# Mutating a minibinder against a helix-turn-helix protein

The target, a DNA-binding helix-turn-helix protein from Bacteroidota (possibly one domain of it): MKNMNRIKSVLADTGHTGKWLADQLEKAPVTISKWCTNTSQPSLETIHRIAEILNVQPGDLLTKI

The starting binder, 94 residues long: SSPRERQIEAAAEAYGVDEDDFVRFFVERGVSEERARSLYEPGVIMVQMVFETVDPDDERQREELSEFAAEDFGLSEEEVEIMWEYVDELRAQQ

Predicted structure:
Amino acid sequence: MKNMNRIKSVLADTGHTGKWLADQLEKAPVTISKWCTNTSQPSLETIHRIAEILNVQPGDLLTKI
Amino acid sequence: SSPRERQIEAAAEAYGVDEDDFVRFFVERGVSEERARSLYEPGVIMVQMVFETVDPDDERQREELSEFAAEDFGLSEEEVEIMWEYVDELRAQQ
Repeated sequence: MKNMNRIKSVLADTGHTGKWLADQLEKAPVTISKWCTNTSQPSLETIHRIAEILNVQPGDLLTKI
Repeated sequence: SSPRERQIEAAAEAYGVDEDDFVRFFVERGVSEERARSLYEPGVIMVQMVFETVDPDDERQREELSEFAAEDFGLSEEEVEIMWEYVDELRAQQ
């Protein structure tokens, strides 16, 4: 397990839940939860889609190196 | 501590997962202490998933999370059942 995304933090900062995001993306809630806990990672295409939905930049969803 | 360790610690604190209580719960149900301690981090992650995103009362979501626990964390069927008992009891306290 490696910490590569900030989806959970950005959802919280923008006032949204993982459940809401699952509905927006039409994905299983378990899938969203895996991303939010960094137990798996979304595709780059999905990162861009999340950024559009949340009105943030794709880079805002990535951890810094 | 590492970012992962801090994430686990924060989730455990947020949702009330005490490691010794977790281990005792599993030991009382027949899991060795060593095995129970190895399941603590997976358990915190599953608790976090349920409290934040996954609806454990939805049969499909519960099945999908059970499959994840078995495939990614290596829980046996019995351990998955014990894990759900732990999660369900923790939820009832909220």

The site spans target K8, the stretch from T17 to K19 and much of A28 to T39, along with the N-terminus. The starting binder meets it mainly through helix 3, helped by helices 1 and 4 and a loop. All structures and binding effects here come from computational models, and none is an experimental measurement.

Each design is made from, and compared with, the parent sequence, meaning the best one so far. Mutations are always in the binder.

## 1. T53H

Q: What happens when T53, in helix 3, becomes histidine?

A: The design ranks far lower. Threonine nestles against target G18, P29 and S33. Histidine hydrogen-bonds to S33 and reaches C36 but leaves G18 and P29, while binder I45 and E52 lose packing against target T37 and K8. The ring is probably too bulky here.

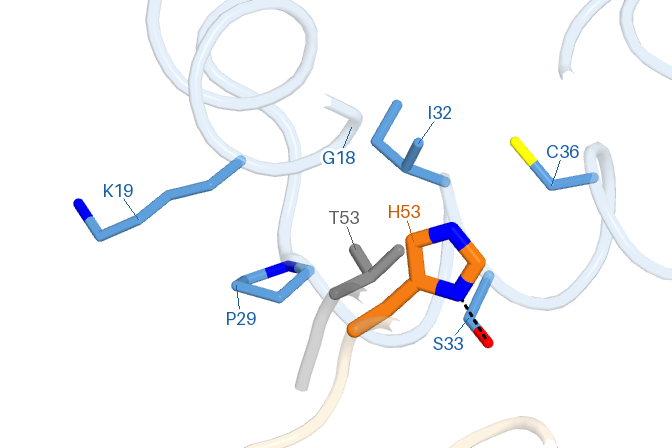
T53H near target G18, P29, S33 and C36, with the old side chain gray, the new one orange and target residues blue. The close-ups each come from a single predicted structure, whose polar contacts are dashed; the text follows the consensus of the predictions, so the two can differ.

## 2. F68H

Q: How does histidine fare in place of F68, in helix 4?

A: It ranks lower. Phenylalanine lies against target K34 and T39, and histidine keeps only K34. Binder Q7 and M49 gain packing against target T37, but that does not compensate. A polar ring may be a poor partner for the lysine's hydrocarbon stem.

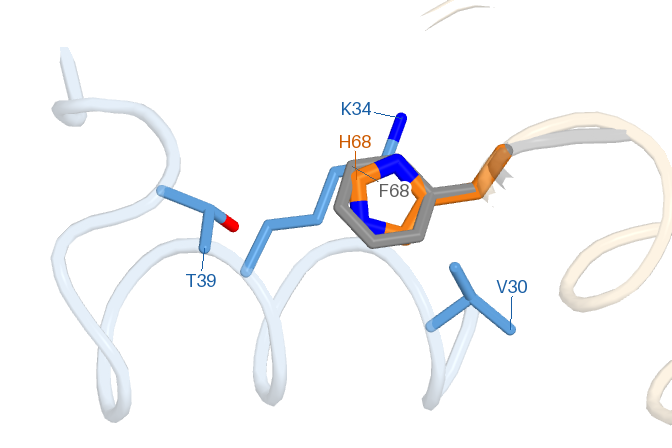
F68H with target V30, K34 and T39.

## 3. Q48S

Q: What does shortening Q48, in helix 3, to serine do?

A: The design ranks lower. Glutamine rests against target T37, whereas serine makes no lasting contact, presumably for lack of reach. Binder M49 picks up T37, without making up the difference.

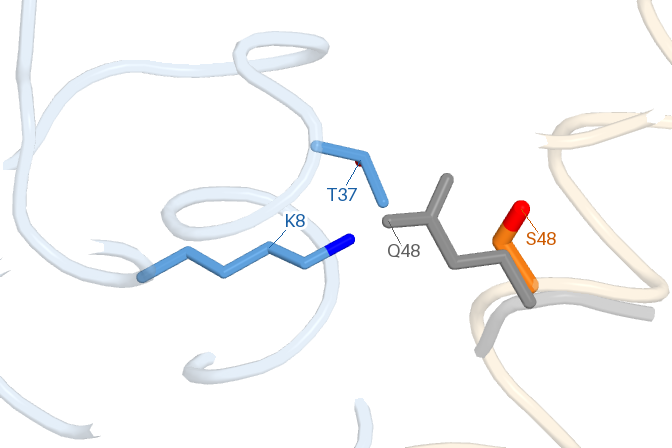
Q48S beside target K8 and T37.

## 4. I45V

Q: What is the effect of valine at I45, in helix 3?

A: This mutation ranks lower. Isoleucine touches target M1, T37 and T39, while valine, a carbon shorter, holds only T37. The smaller nonpolar contact area is the likely cost.

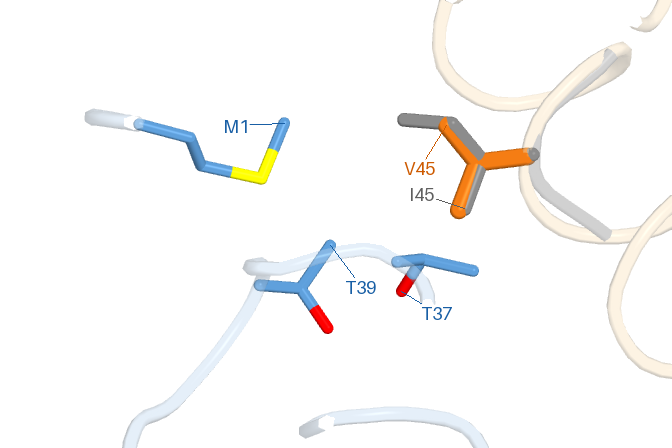
I45V with target M1, T37 and T39.

## 5. R4W

Q: How does the design respond to tryptophan at R4, in helix 1?

A: It ranks far lower. Arginine lies against target M1, but with tryptophan the binder cannot be placed reliably. A rigid ring may fit less easily than a flexible chain, though there are no dependable contacts to check this against.

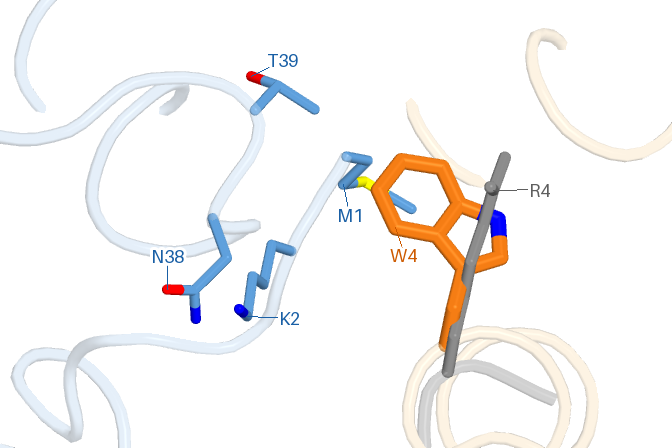
R4W laid onto the parent's pose, near target M1, K2, N38 and T39.

## 6. A14E

Q: What comes of putting glutamate at A14, in helix 1?

A: The rank is about the same, and the parent sequence stays. Neither residue keeps in contact with the target, so the added charge apparently finds no partner. Binder M49 again picks up target T37, with no evident benefit.

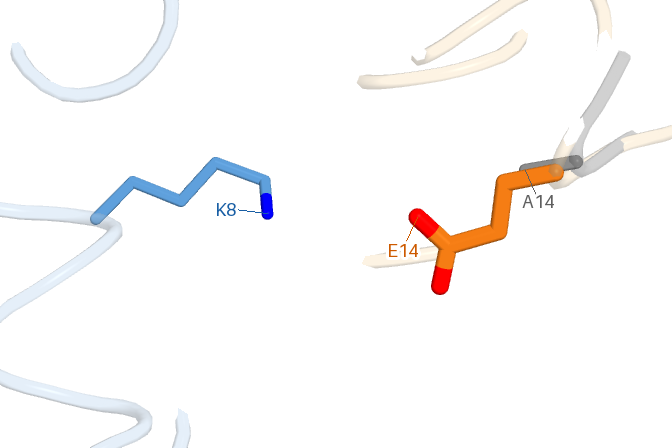
A14E shown with target K8.

## 7. F68V

Q: How does valine fare at F68?

A: The design ranks higher, and F68V is carried forward in the parent sequence. Valine keeps target K34 and gives up T39, as does binder I45. Meanwhile binder D72 forms a salt bridge with K34, F73 settles against T39, and M49 meets T37.

Histidine also gave up T39, so that loss cannot explain the opposite outcomes. More plausibly, a small nonpolar side chain leaves room for the rest of helix 4 to engage.

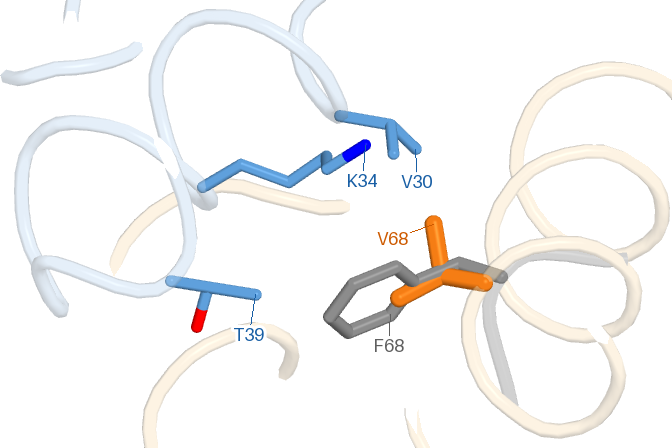
F68V with target V30, K34 and T39.

## 8. R4W

Q: What does R4W do with V68 in place?

A: It ranks lower. Here arginine touches target M1 and hydrogen-bonds to its backbone, while tryptophan lies against K2 and N38 instead. Binder I45 regains target T39, and M49 loses T37. The ring's new packing seems not to repay what arginine provides.

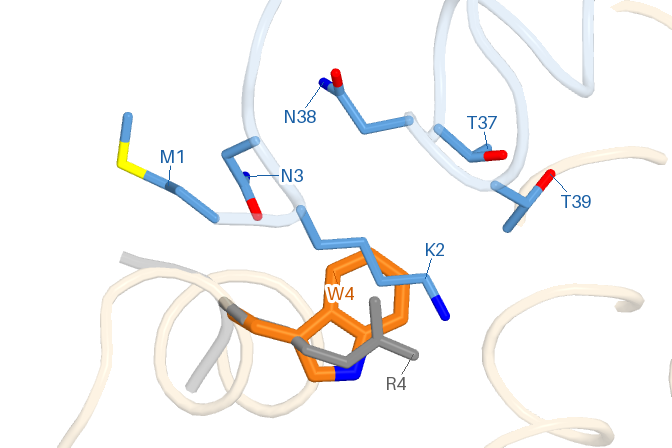
R4W among target M1, K2, N3 and N38.

## 9. E52R

Q: What happens when E52, in helix 3, becomes arginine?

A: The design ranks far lower. Glutamate lies alongside target K8 and forms a salt bridge with it, whereas the arginine variant has no trustworthy modelled pose. Bringing a positive charge up to the lysine probably turns attraction into repulsion.

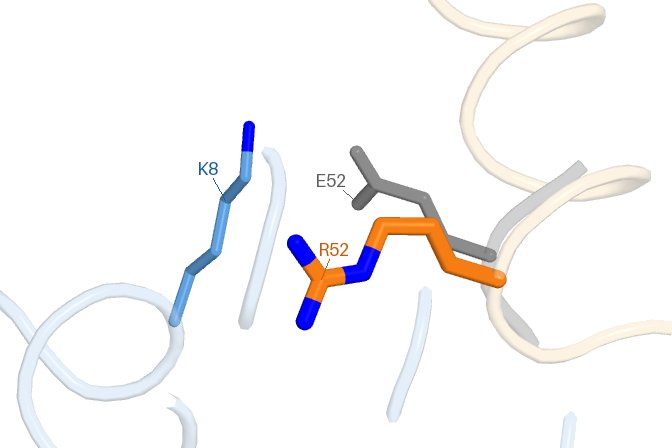
E52R beside target K8.

## 10. I45A

Q: What is the effect of alanine at I45?

A: This design ranks far lower. In the current parent, isoleucine touches target M1 and T37, and alanine only grazes T37. Binder R4 gains a hydrogen bond to the T37 backbone and T53 reaches target I32, yet a lone methyl group appears too small to fill the space.

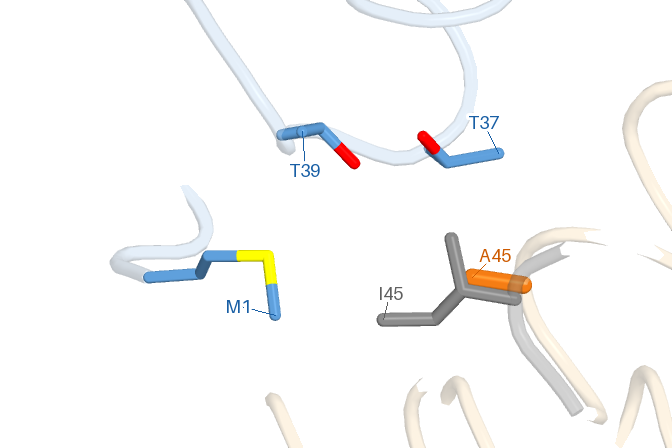
I45A with target M1, T37 and T39.

## 11. E52D

Q: How does aspartate compare with glutamate at position 52?

A: It ranks higher, so E52D joins F68V in the parent sequence. Aspartate keeps the packing and salt bridge with target K8 and adds a hydrogen bond to the backbone of G18. Its own backbone bonds to that of target K19, and binder T53 gains I32. The shorter acid probably lets helix 3 sit closer while preserving the charge pair.

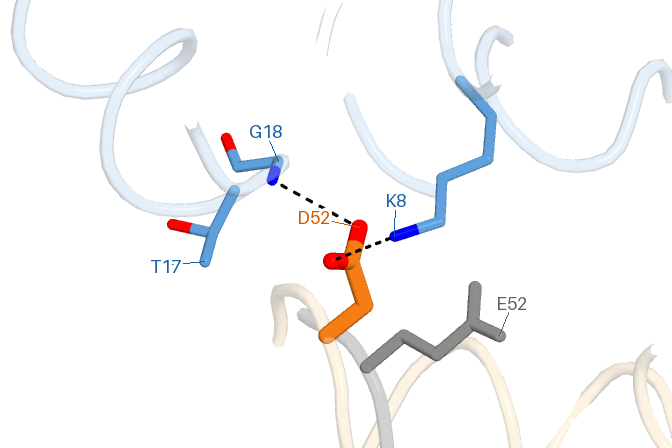
E52D with target K8, T17 and G18.

## 12. T53H

Q: What does T53H do next to D52?

A: It ranks far lower. Threonine now fits among target G18, P29, I32 and S33, and with histidine no reliable arrangement of the complex emerges. As in design 1, crowding is the likely reason.

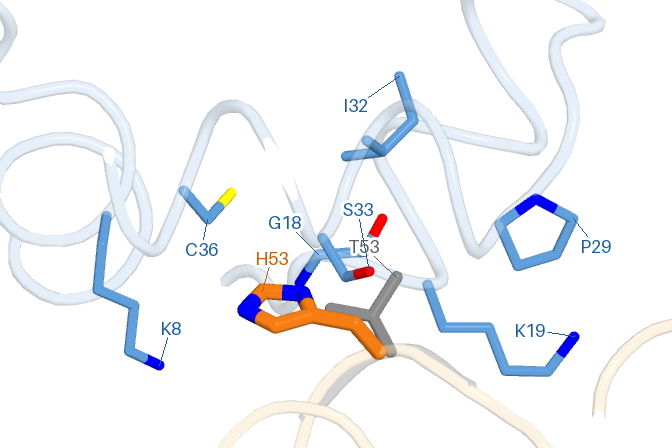
T53H laid onto the parent's pose, among target G18, P29, I32 and S33.

## 13. R4W

Q: How does R4W fare alongside both D52 and V68?

A: The design ranks lower. Arginine touches target M1 and now hydrogen-bonds to the T37 backbone, while tryptophan again lies against K2 and N38. Binder Q7 gains a hydrogen bond to target N38, I45 gains T39 and V54 gains P29, but D72 loses T39. These gains apparently do not replace a flexible hydrogen-bond donor.

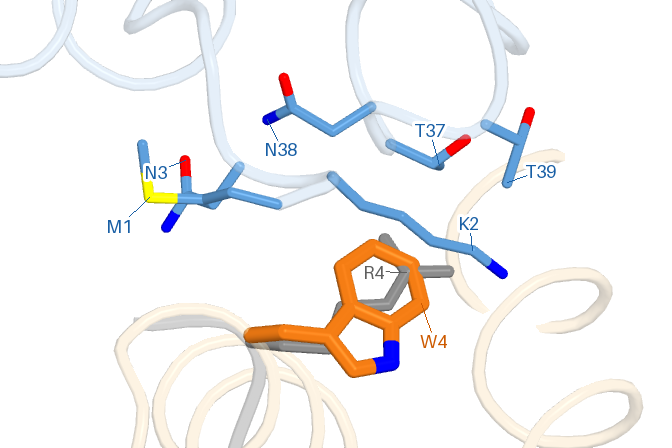
R4W among target M1, K2, T37 and N38.

## 14. V54W

Q: What follows from tryptophan at V54, in the loop after helix 3?

A: The design ranks far lower. Valine makes a compact nonpolar contact with target V30, and the tryptophan variant cannot be positioned with confidence. The large ring may obstruct the target helix or disturb the binder's loop.

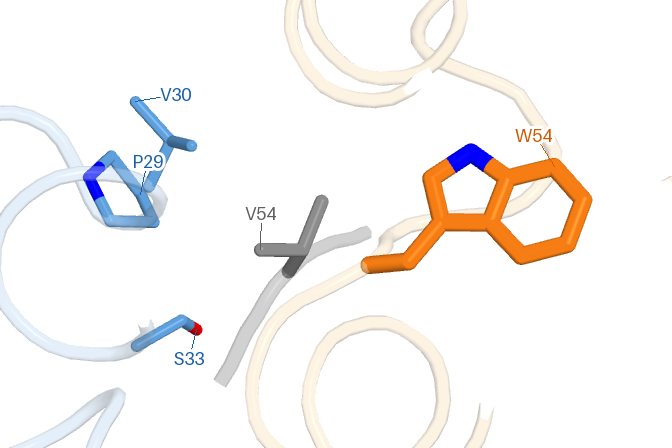
V54W near target P29, V30 and S33.

## 15. I45V

Q: What does I45V do in the current parent sequence?

A: It ranks about level, and isoleucine is retained. Both side chains touch only target T37. In design 4, isoleucine also had M1 and T39 to lose, which may explain why the same mutation costs something there and little here.

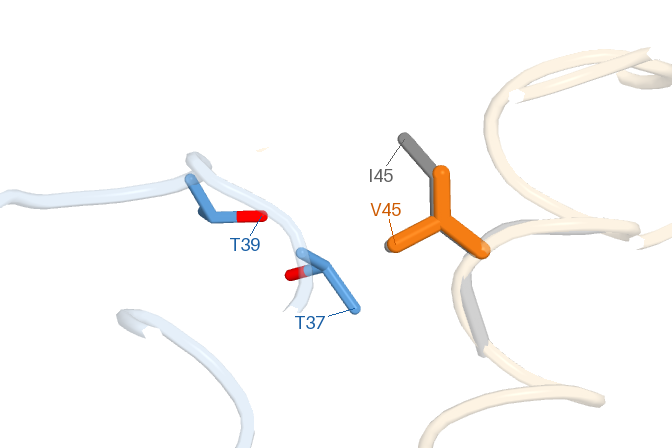
I45V with target T37 and T39.

## 16. D72T

Q: What happens when D72, in helix 4, becomes threonine?

A: This mutation ranks far lower. Aspartate forms a salt bridge with target K34 and lies against T39. Neutral threonine loses the bridge and only brushes T39, and binder R4 slips away from target M1. The missing charge pair is probably the main cost.

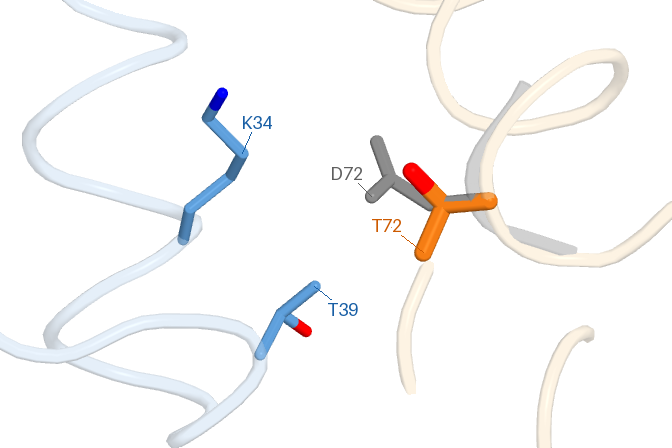
D72T with target K34 and T39.

## 17. D52T

Q: How does threonine do in place of D52?

A: It ranks far lower. The salt bridge with target K8 and the hydrogen bonds to G18 and K19 give way to glancing contacts with those residues and T17. Binder Q48 gains K8, while D72 loses target T39. A hydroxyl seems unable to stand in for the carboxylate.

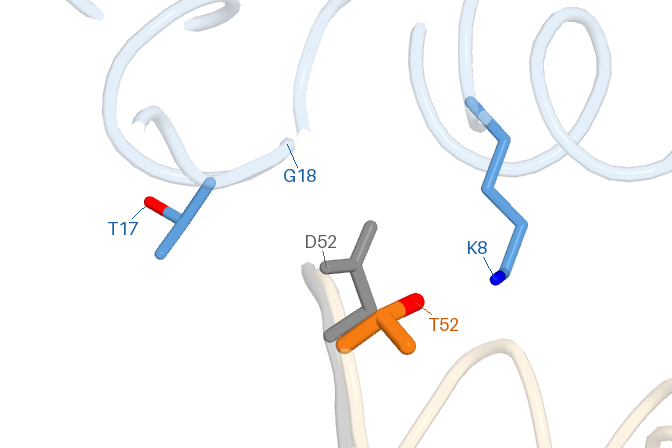
D52T with target K8, T17 and G18.

## 18. D52V

Q: And what about valine at D52?

A: The design ranks far lower, with no dependable model of the complex. Valine's side chain can neither pair with the charge of target K8 nor hydrogen-bond to G18. Together with threonine, it suggests that being short is not enough here without the negative charge.

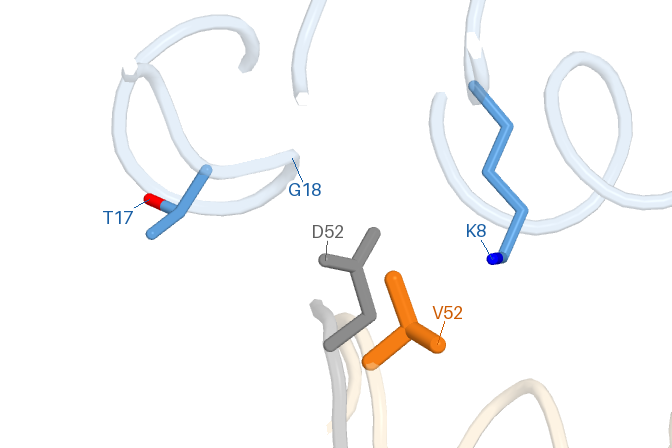
D52V with target K8, T17 and G18.

## 19. T53A

Q: What is the effect of alanine at T53?

A: The design ranks lower. Alanine keeps target G18 and gains K19, but loses P29, I32 and S33. Binder R4 gains a hydrogen bond to target N3 and V54 reaches P29, without restoring the rank. Alanine seems to underfill a space that histidine overfills.

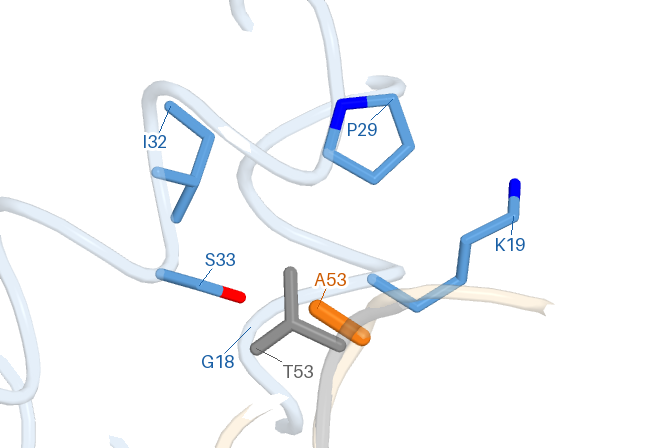
T53A among target G18, K19, P29, I32 and S33.

## The resulting binder

The best design overall is design 11, which carries F68V and E52D. It ranks far higher than the starting binder, and its interface is predicted with confidence.

Its sequence: SSPRERQIEAAAEAYGVDEDDFVRFFVERGVSEERARSLYEPGVIMVQMVFDTVDPDDERQREELSEVAAEDFGLSEEEVEIMWEYVDELRAQQ

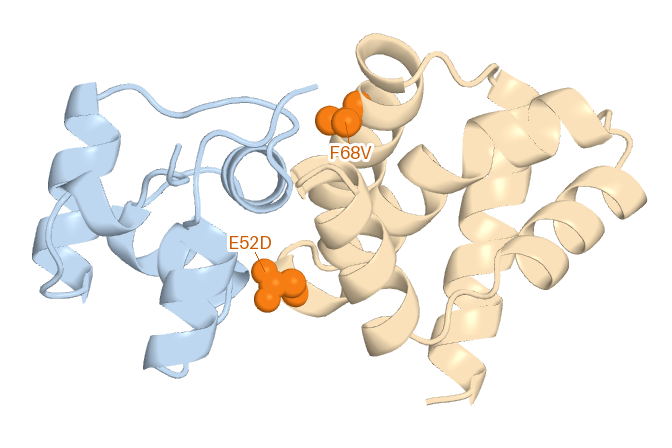
The whole final complex, with the target pale blue, the binder pale orange and the mutated side chains D52 and V68 as orange spheres.

## What this target wants from a binder

The predictions favor an acid facing each of the target lysines K8 and K34. At binder position 52, aspartate does best, pairing with K8 while bonding to the backbone at G18 and K19. Binder D72 pairs with K34, helped, it seems, by a small nonpolar valine at 68, while F73 covers target T39.

Between these charge pairs, the models favor closely fitted side chains. Binder position 53 suits threonine, set among target G18, P29, I32 and S33, and position 54 suits valine against target V30. Target T37 is covered by binder I45, Q48 and M49. Position 45 needs a branched nonpolar residue, with valine matching isoleucine only in the later parent, and 48 prefers glutamine's reach to serine's. In helix 1, R4 and Q7 hydrogen-bond to the T37 backbone, and arginine outranks tryptophan in every background tried.

The predictions argue against the bulky rings tried at 4, 53 and 54, histidine at 68, and trimming 45 or 53 to alanine. They also strongly disfavor giving up the negative charge at 52 or 72.